Interviewer: What surface does this nanobody cover on its target, a type II toxin-antitoxin RelE/ParE family toxin from Lactobacillaceae?

Designer: A mostly helical face, where leucines and a tyrosine form a hydrophobic patch among charged and polar side chains. Nothing here is measured: the structures and all effects on binding are computed predictions.

Interviewer: The target sequence is: MMEQWKIIYSNQSRVDLLNIDNYIRYDLLSPMAANRITDKFLNMIKNLNSMPKRYPLYPEEPWYSLGLRYFPVENYIVFYHLEDNKQIVQIIRIMYSGQDISGNLPTKLNN

The starting nanobody is: QLQLVESGGGLVQAGGSLRLSCTASGFDSYMGWFRQGPGKEREFVASINVITGRTYYADSVKGRFTISRDNAKNTLYLQMNSLKSEDTAVYYCATGDVLSNRITLVDAWDYWGKGTRVTVSS

This is the structural model for those sequences.
Amino acid sequence: MMEQWKIIYSNQSRVDLLNIDNYIRYDLLSPMAANRITDKFLNMIKNLNSMPKRYPLYPEEPWYSLGLRYFPVENYIVFYHLEDNKQIVQIIRIMYSGQDISGNLPTKLNN
Amino acid sequence: QLQLVESGGGLVQAGGSLRLSCTASGFDSYMGWFRQGPGKEREFVASINVITGRTYYADSVKGRFTISRDNAKNTLYLQMNSLKSEDTAVYYCATGDVLSNRITLVDAWDYWGKGTRVTVSS
Repeated sequence: MMEQWKIIYSNQSRVDLLNIDNYIRYDLLSPMAANRITDKFLNMIKNLNSMPKRYPLYPEEPWYSLGLRYFPVENYIVFYHLEDNKQIVQIIRIMYSGQDISGNLPTKLNN
Repeated sequence: QLQLVESGGGLVQAGGSLRLSCTASGFDSYMGWFRQGPGKEREFVASINVITGRTYYADSVKGRFTISRDNAKNTLYLQMNSLKSEDTAVYYCATGDVLSNRITLVDAWDYWGKGTRVTVSS
């Protein structure tokens, strides 16, 4: 019996995904690779509709205490937060693993 | 079960404009418009990725048609400008969990509306 969580992308996470797609497509001149990675993000994020607690909490404060979770997609990291009472998965950010992660994560996950 | 309802079709003179709407009870990764002209197979017109907002157009409509979406109302639009007699068709709204390299393929889309007729007269 599988749970069904609703997936909600924050505005910033939608921008993150589009920026990643645009960079690969236009700066790296690789439209097929852009298509492939975007398809992979959408699929792996959609799978959070089931058992979304399977990925770990981000190990730095304040995000650990705020309940921010994360998982990798190739060279990128997807950050998300759970609203347990509503069974909502909120996608917070999608970031390149080589950038300053802590400096670019939001310090408040509500709103 | 997803429900898609198109509206906005009608009779319009060549060179005119028309805006189609599609209200969805829910959506998948893509929403799009297809059309079927008299005696022809259903063909791709335009699509939008619901998450990224990236748009795609058939060559025959590029520069004349604009697909857009109202996130707050779950409504998909197709603004059709500079209409030609060749644009006469039944227009269908669709949504699906579609791979980006298959968005022009009718059988890749999961849910369809009943269509709205557009007739372009000279």

Numbering is sequential along each chain, with no antibody scheme, and substitutions are always in the binder. Does binding get better or worse with T52I, L99Y, S100T and R102S?

Designer: Better, by prediction, and this mutant becomes the current lead. I52 keeps threonine's contacts with target L17 and L18 and also reaches D21. Y99 still rests against target D39, T100 preserves serine's hydrogen bonds to it, and position 102 stays unengaged. Binder D97 gains packing on target K46, while binder D28 loses its salt bridge there. Isoleucine plausibly suits the leucines, but its contribution isn't isolated.

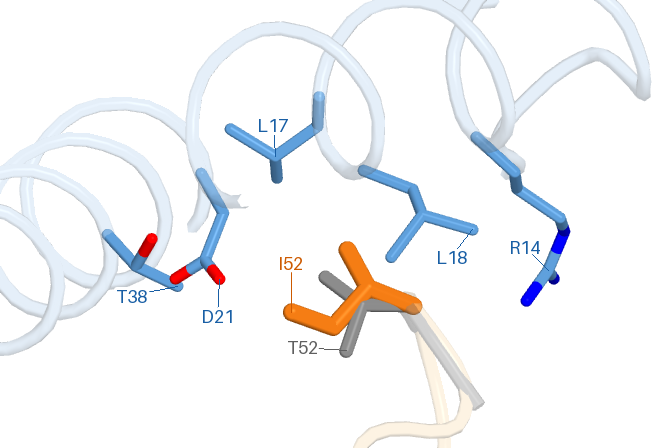
T52I beside target L17, L18 and D21, with the old side chain gray, the new one orange and target residues blue. Dashes in these pictures mark polar contacts in a single prediction; the discussion ignores those that don't recur across predictions.

Interviewer: Is adding S29N, D97Y and V98P worthwhile if I want tighter binding?

Designer: Yes, a gain is predicted, and all three carry forward. Y97 lies against target K46 without aspartate's salt bridge, N29 grazes target Y9 as well as L42, and position 98 still has no stable contact. Binder I51 loses a backbone hydrogen bond to target R14, and binder R69 now sits near that like charge. These contacts don't explain the gain.

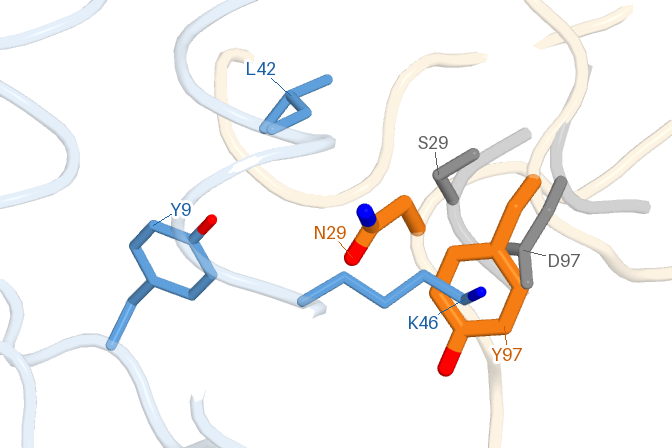
D97Y and S29N with target Y9, L42 and K46.

Interviewer: True or false: I51L, Y97E and T100H would cost some binding.

Designer: True, the predicted loss is large, so the lead stands. I51 touches target Y9, R14 and L42, whereas leucine keeps only Y9, and binder V50 loses its backbone hydrogen bond to R14. H100 gains a hydrogen bond to target N35 but drops the side-chain bond to D39. E97 restores a salt bridge with target K46, apparently too little compensation.

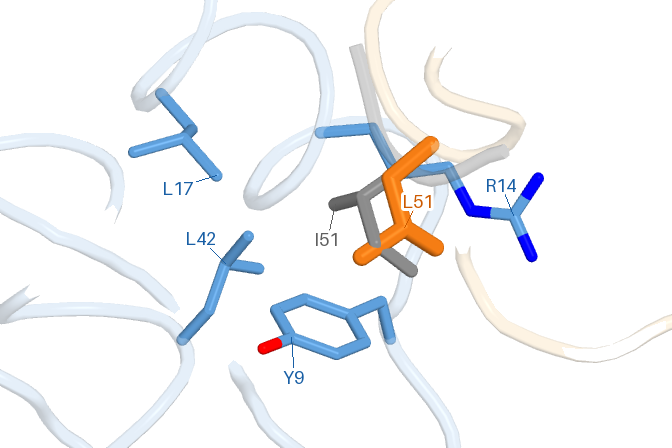
I51L with target Y9, R14, L17 and L42.

Interviewer: True or false: with D28G and V106P, the nanobody no longer binds as well as the current lead.

Designer: False, it is predicted to bind better and takes the lead. Neither position holds a target contact before or after. Glycine frees the backbone and proline restricts it, so loop shape is one possible cause.

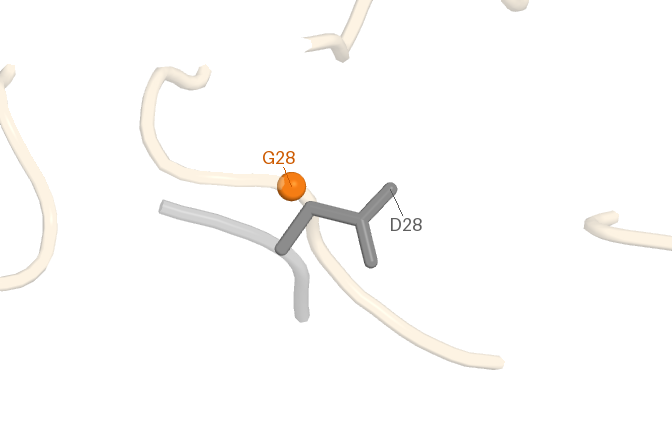
D28G, with no target residue near enough to show.

Interviewer: What happens to binding with I52W, Y97G and T100L?

Designer: It gets far worse, the prediction says, so they are dropped. The mutant has no reliable placement, leaving only inference. Tryptophan may crowd isoleucine's spot on target L17 and L18, glycine removes the ring that meets target K46, and leucine lacks threonine's hydroxyl for target D39.

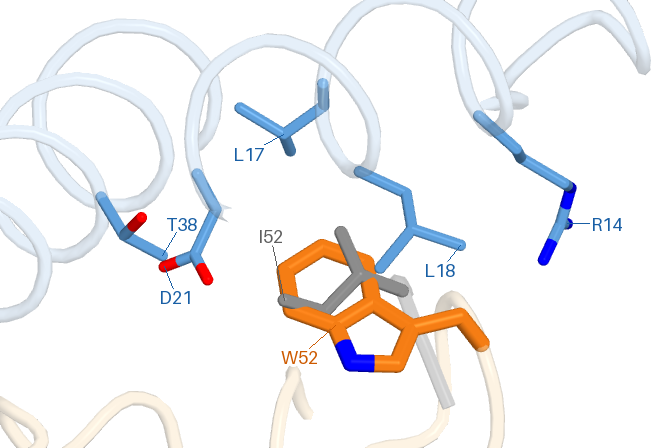
I52W with target L17, L18, D21 and T38.

Interviewer: Is a mutant with I52L, R54T and Y99W worth synthesizing?

Designer: No, its computed binding is much worse, and its position on the target is uncertain. In the lead, R54 forms a salt bridge with target D21, hydrogen-bonds to N22 and Y26, and lies along R25. Short, neutral threonine could hardly do all that, though the other substitutions may also hurt.

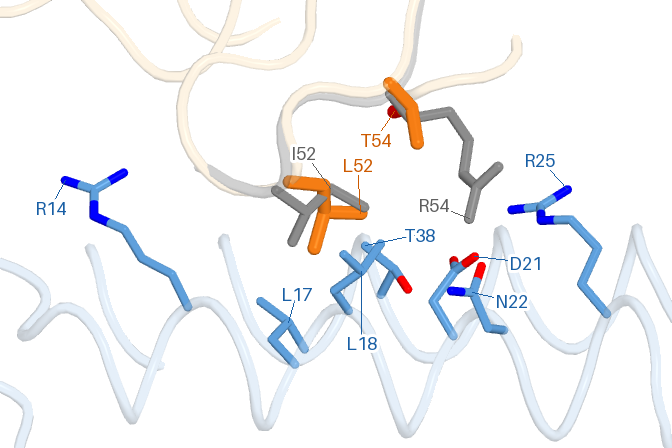
I52L and R54T with target L17, L18, D21, N22 and R25.

Interviewer: True or false: N101G and L105R would sacrifice some binding.

Designer: False, predicted binding is about the same, and the lead is unchanged. Position 101 only brushes target D39 either way, and 105 has no lasting contact, so there seems little to disturb.

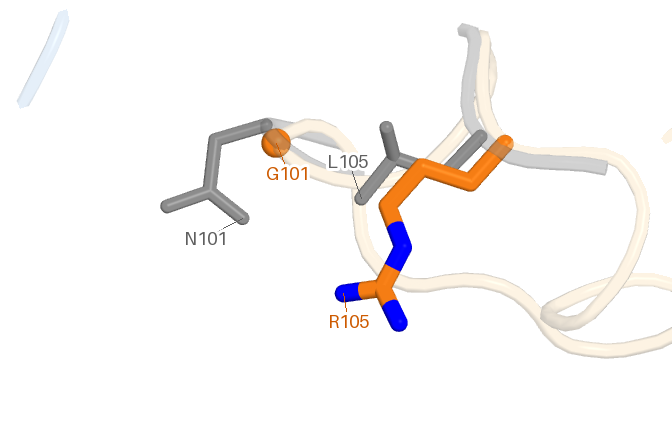
N101G and L105R, with no target residue within drawing range.

Interviewer: True or false: with I51Q, R54Y, Y97D and Y99K, binding falls short of the current lead.

Designer: True, far short in the prediction, with no dependable bound structure. Glutamine would bring a polar group to target Y9 and L42, and tyrosine cannot replace arginine's salt bridge to target D21. D97 and K99 look complementary to target K46 and D39, yet don't rescue the combination.

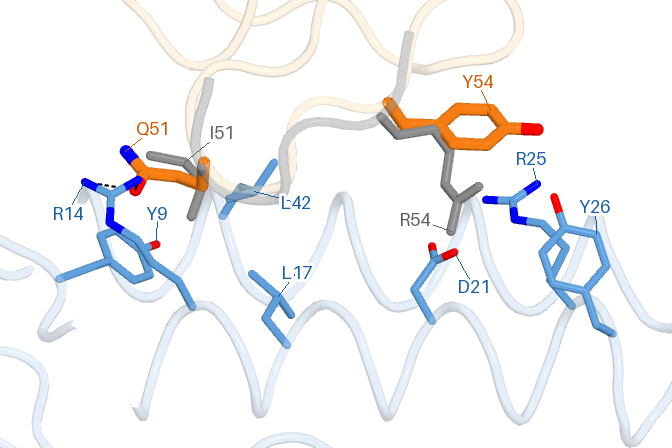
R54Y and I51Q with target Y9, R14, D21, R25, Y26 and L42.

Interviewer: Which way does binding go with I51L, I52R, Y97F and Y99F?

Designer: Sharply down, as modelled, so the lead stays. The new contacts can't be trusted, but arginine would put a charge where I52 covers target L17 and L18. Leucine also reshapes position 51, and both tyrosines lose their hydroxyls, so blame can't be assigned.

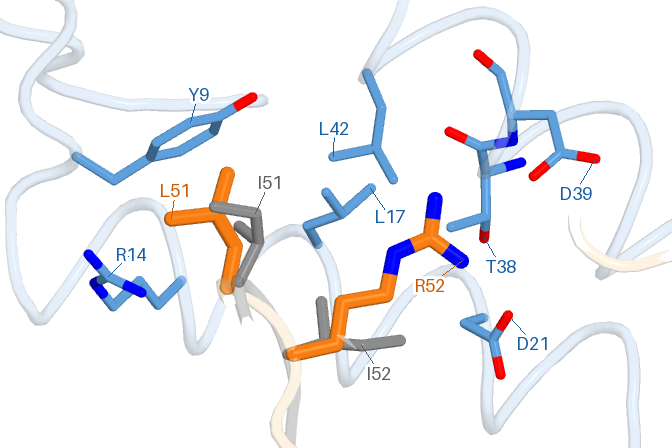
I52R and I51L, laid onto the earlier design's pose, with target Y9, R14, L17, D21 and L42.

Interviewer: Would I52W with T100H be worth making for tighter binding?

Designer: No, expected binding is much weaker. W52 keeps target L17 and L18 but exchanges D21 for T38, and binder I51 loses target L42, perhaps displaced by its bulky neighbour. H100 again trades a side-chain hydrogen bond with target D39 for one with N35.

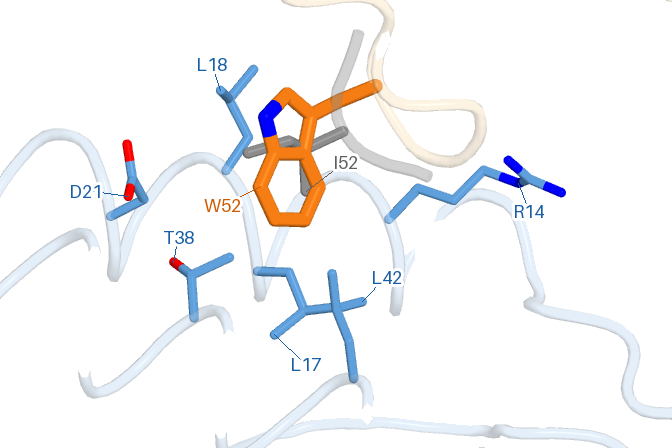
I52W with target L17, L18, D21, T38 and L42.

Interviewer: True or false: N101G, I103L and T104G would weaken binding.

Designer: False, predicted binding improves, making this the current lead. Position 101 loses its faint touch on target D39, and 103 and 104 remain unengaged. However, binder Y99 now packs against target N43 and hydrogen-bonds to it, suggesting that the loop settles differently.

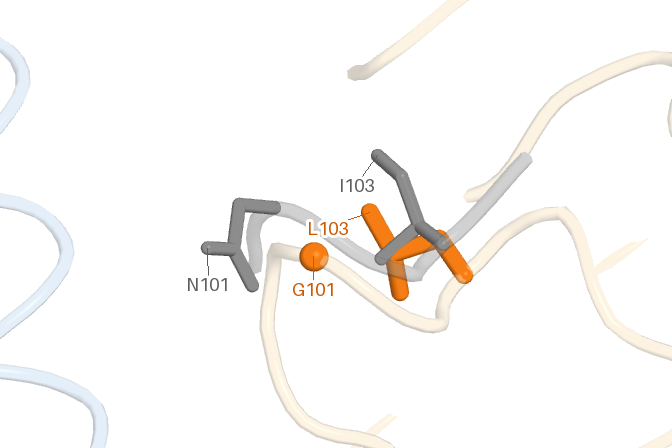
N101G and I103L, with no target residue close enough to appear.

Interviewer: True or false: a mutant with I51V and Y99F binds less well than that lead.

Designer: True, it is predicted to be worse and isn't kept. The smaller V51 still meets target Y9 and L42. F99 retains packing on target D39 and N43 but has no hydroxyl to bond with N43. That lost bond is a plausible cause, though valine may contribute.

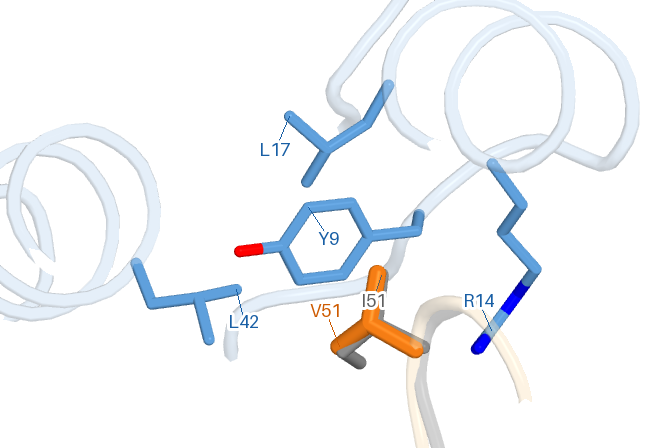
I51V with target Y9, R14, L17 and L42.

Interviewer: Does binding rise or fall with V50E, I51Q, Y97W and T100D?

Designer: It falls steeply, by prediction, and no convincing complex emerges. Aspartate would face a like charge where T100 hydrogen-bonds to target D39, and glutamine probably suits target Y9 and L42 less than isoleucine does. The effects at 50 and 97 can't be separated out.

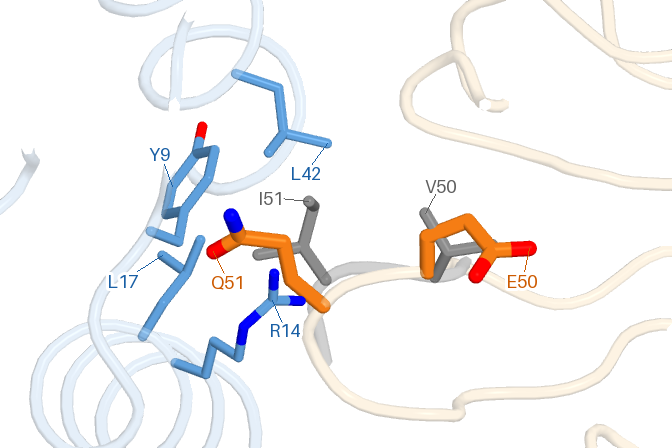
I51Q and V50E, superimposed on the earlier design's pose, with target Y9, R14, L17 and L42.

Interviewer: Do R54K and Y99R merit synthesis?

Designer: No, the predicted drop is large. K54 keeps the salt bridge to target D21 and the hydrogen bond to N22, but loses the bond to Y26 and packs against L18 and D21 instead of R25. R99 merely skims target D39 and leaves N43 altogether. Suitable charge seems insufficient without suitable shape.

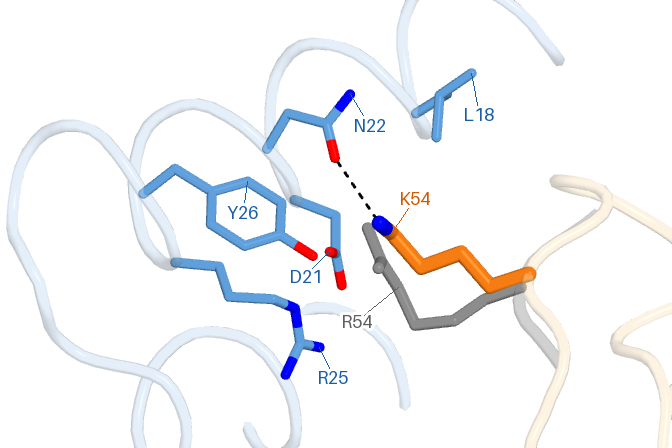
R54K with target L18, D21, N22, R25 and Y26.

Interviewer: True or false: N29R, I52L, R54Y and T100I would cost binding.

Designer: True, a great deal in the model, which can't place this mutant with confidence. Tyrosine removes the charge that pairs with target D21, and isoleucine removes the hydroxyl facing target D39. The substitutions at 29 and 52 may also disturb packing on the target's leucines.

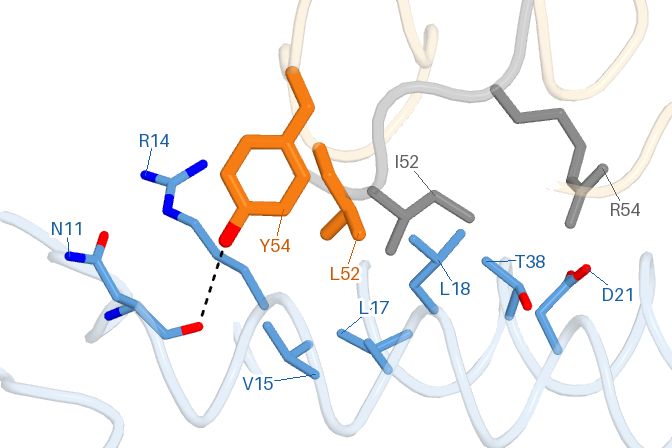
I52L and R54Y with target R14, L17, L18 and D21.

Interviewer: True or false: with V50G, I52R and Y97F, the nanobody no longer matches the current lead.

Designer: True, computed binding is far poorer, with the bound arrangement unresolved. Arginine again brings charge toward target L17 and L18, while glycine might loosen the backbone that bonds to target R14. Phenylalanine could in principle still lie against target K46.

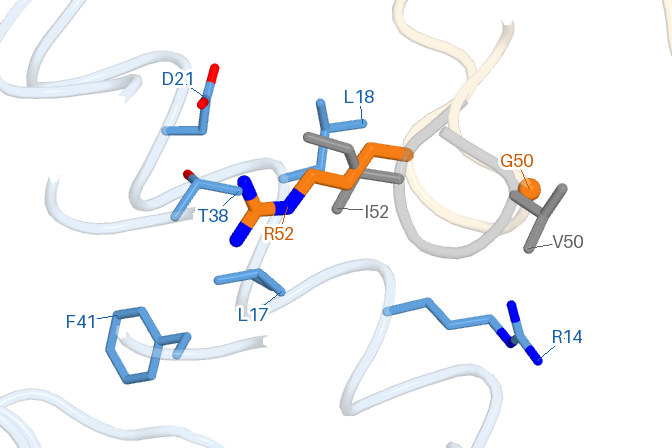
I52R and V50G, overlaid on the earlier design's pose, with target R14, L17, L18 and D21.

Interviewer: Which design comes out best overall?

Designer: The one carrying D28G, S29N, T52I, D97Y, V98P, L99Y, S100T, N101G, R102S, I103L, T104G and V106P. It is predicted to bind far better than the start, with a confidently modelled interface.

Its sequence is: QLQLVESGGGLVQAGGSLRLSCTASGFGNYMGWFRQGPGKEREFVASINVIIGRTYYADSVKGRFTISRDNAKNTLYLQMNSLKSEDTAVYYCATGYPYTGSLGLPDAWDYWGKGTRVTVSS

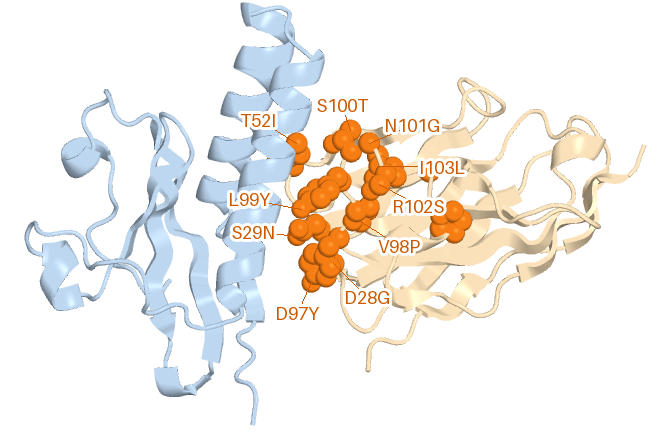
The final complex, with the target pale blue, the binder pale orange and side chains that differ from the start as orange spheres.

Interviewer: So what does this target want from a binder?

Designer: The predictions favor medium-sized, branched hydrophobic residues on the central patch: I51 against target Y9 and L42, and I52 against target L17 and L18. Alongside, V50's backbone bonds to target R14 and N29 touches target L42. The polar margins favor R54 for target D21, N22 and Y26, a small hydroxyl side chain at 100 for target D39, and tyrosine at 99 for target D39 and N43. Y97 covers target K46, where a salt bridge appears dispensable. Loop positions outside the contact surface can help too.

The predictions disfavor combinations that put bulk or charge at 52, reshape 51 or make it polar, replace R54 even with lysine, or remove the hydroxyls of Y99 or T100. Since every mutant combines substitutions, each single-position preference remains an inference.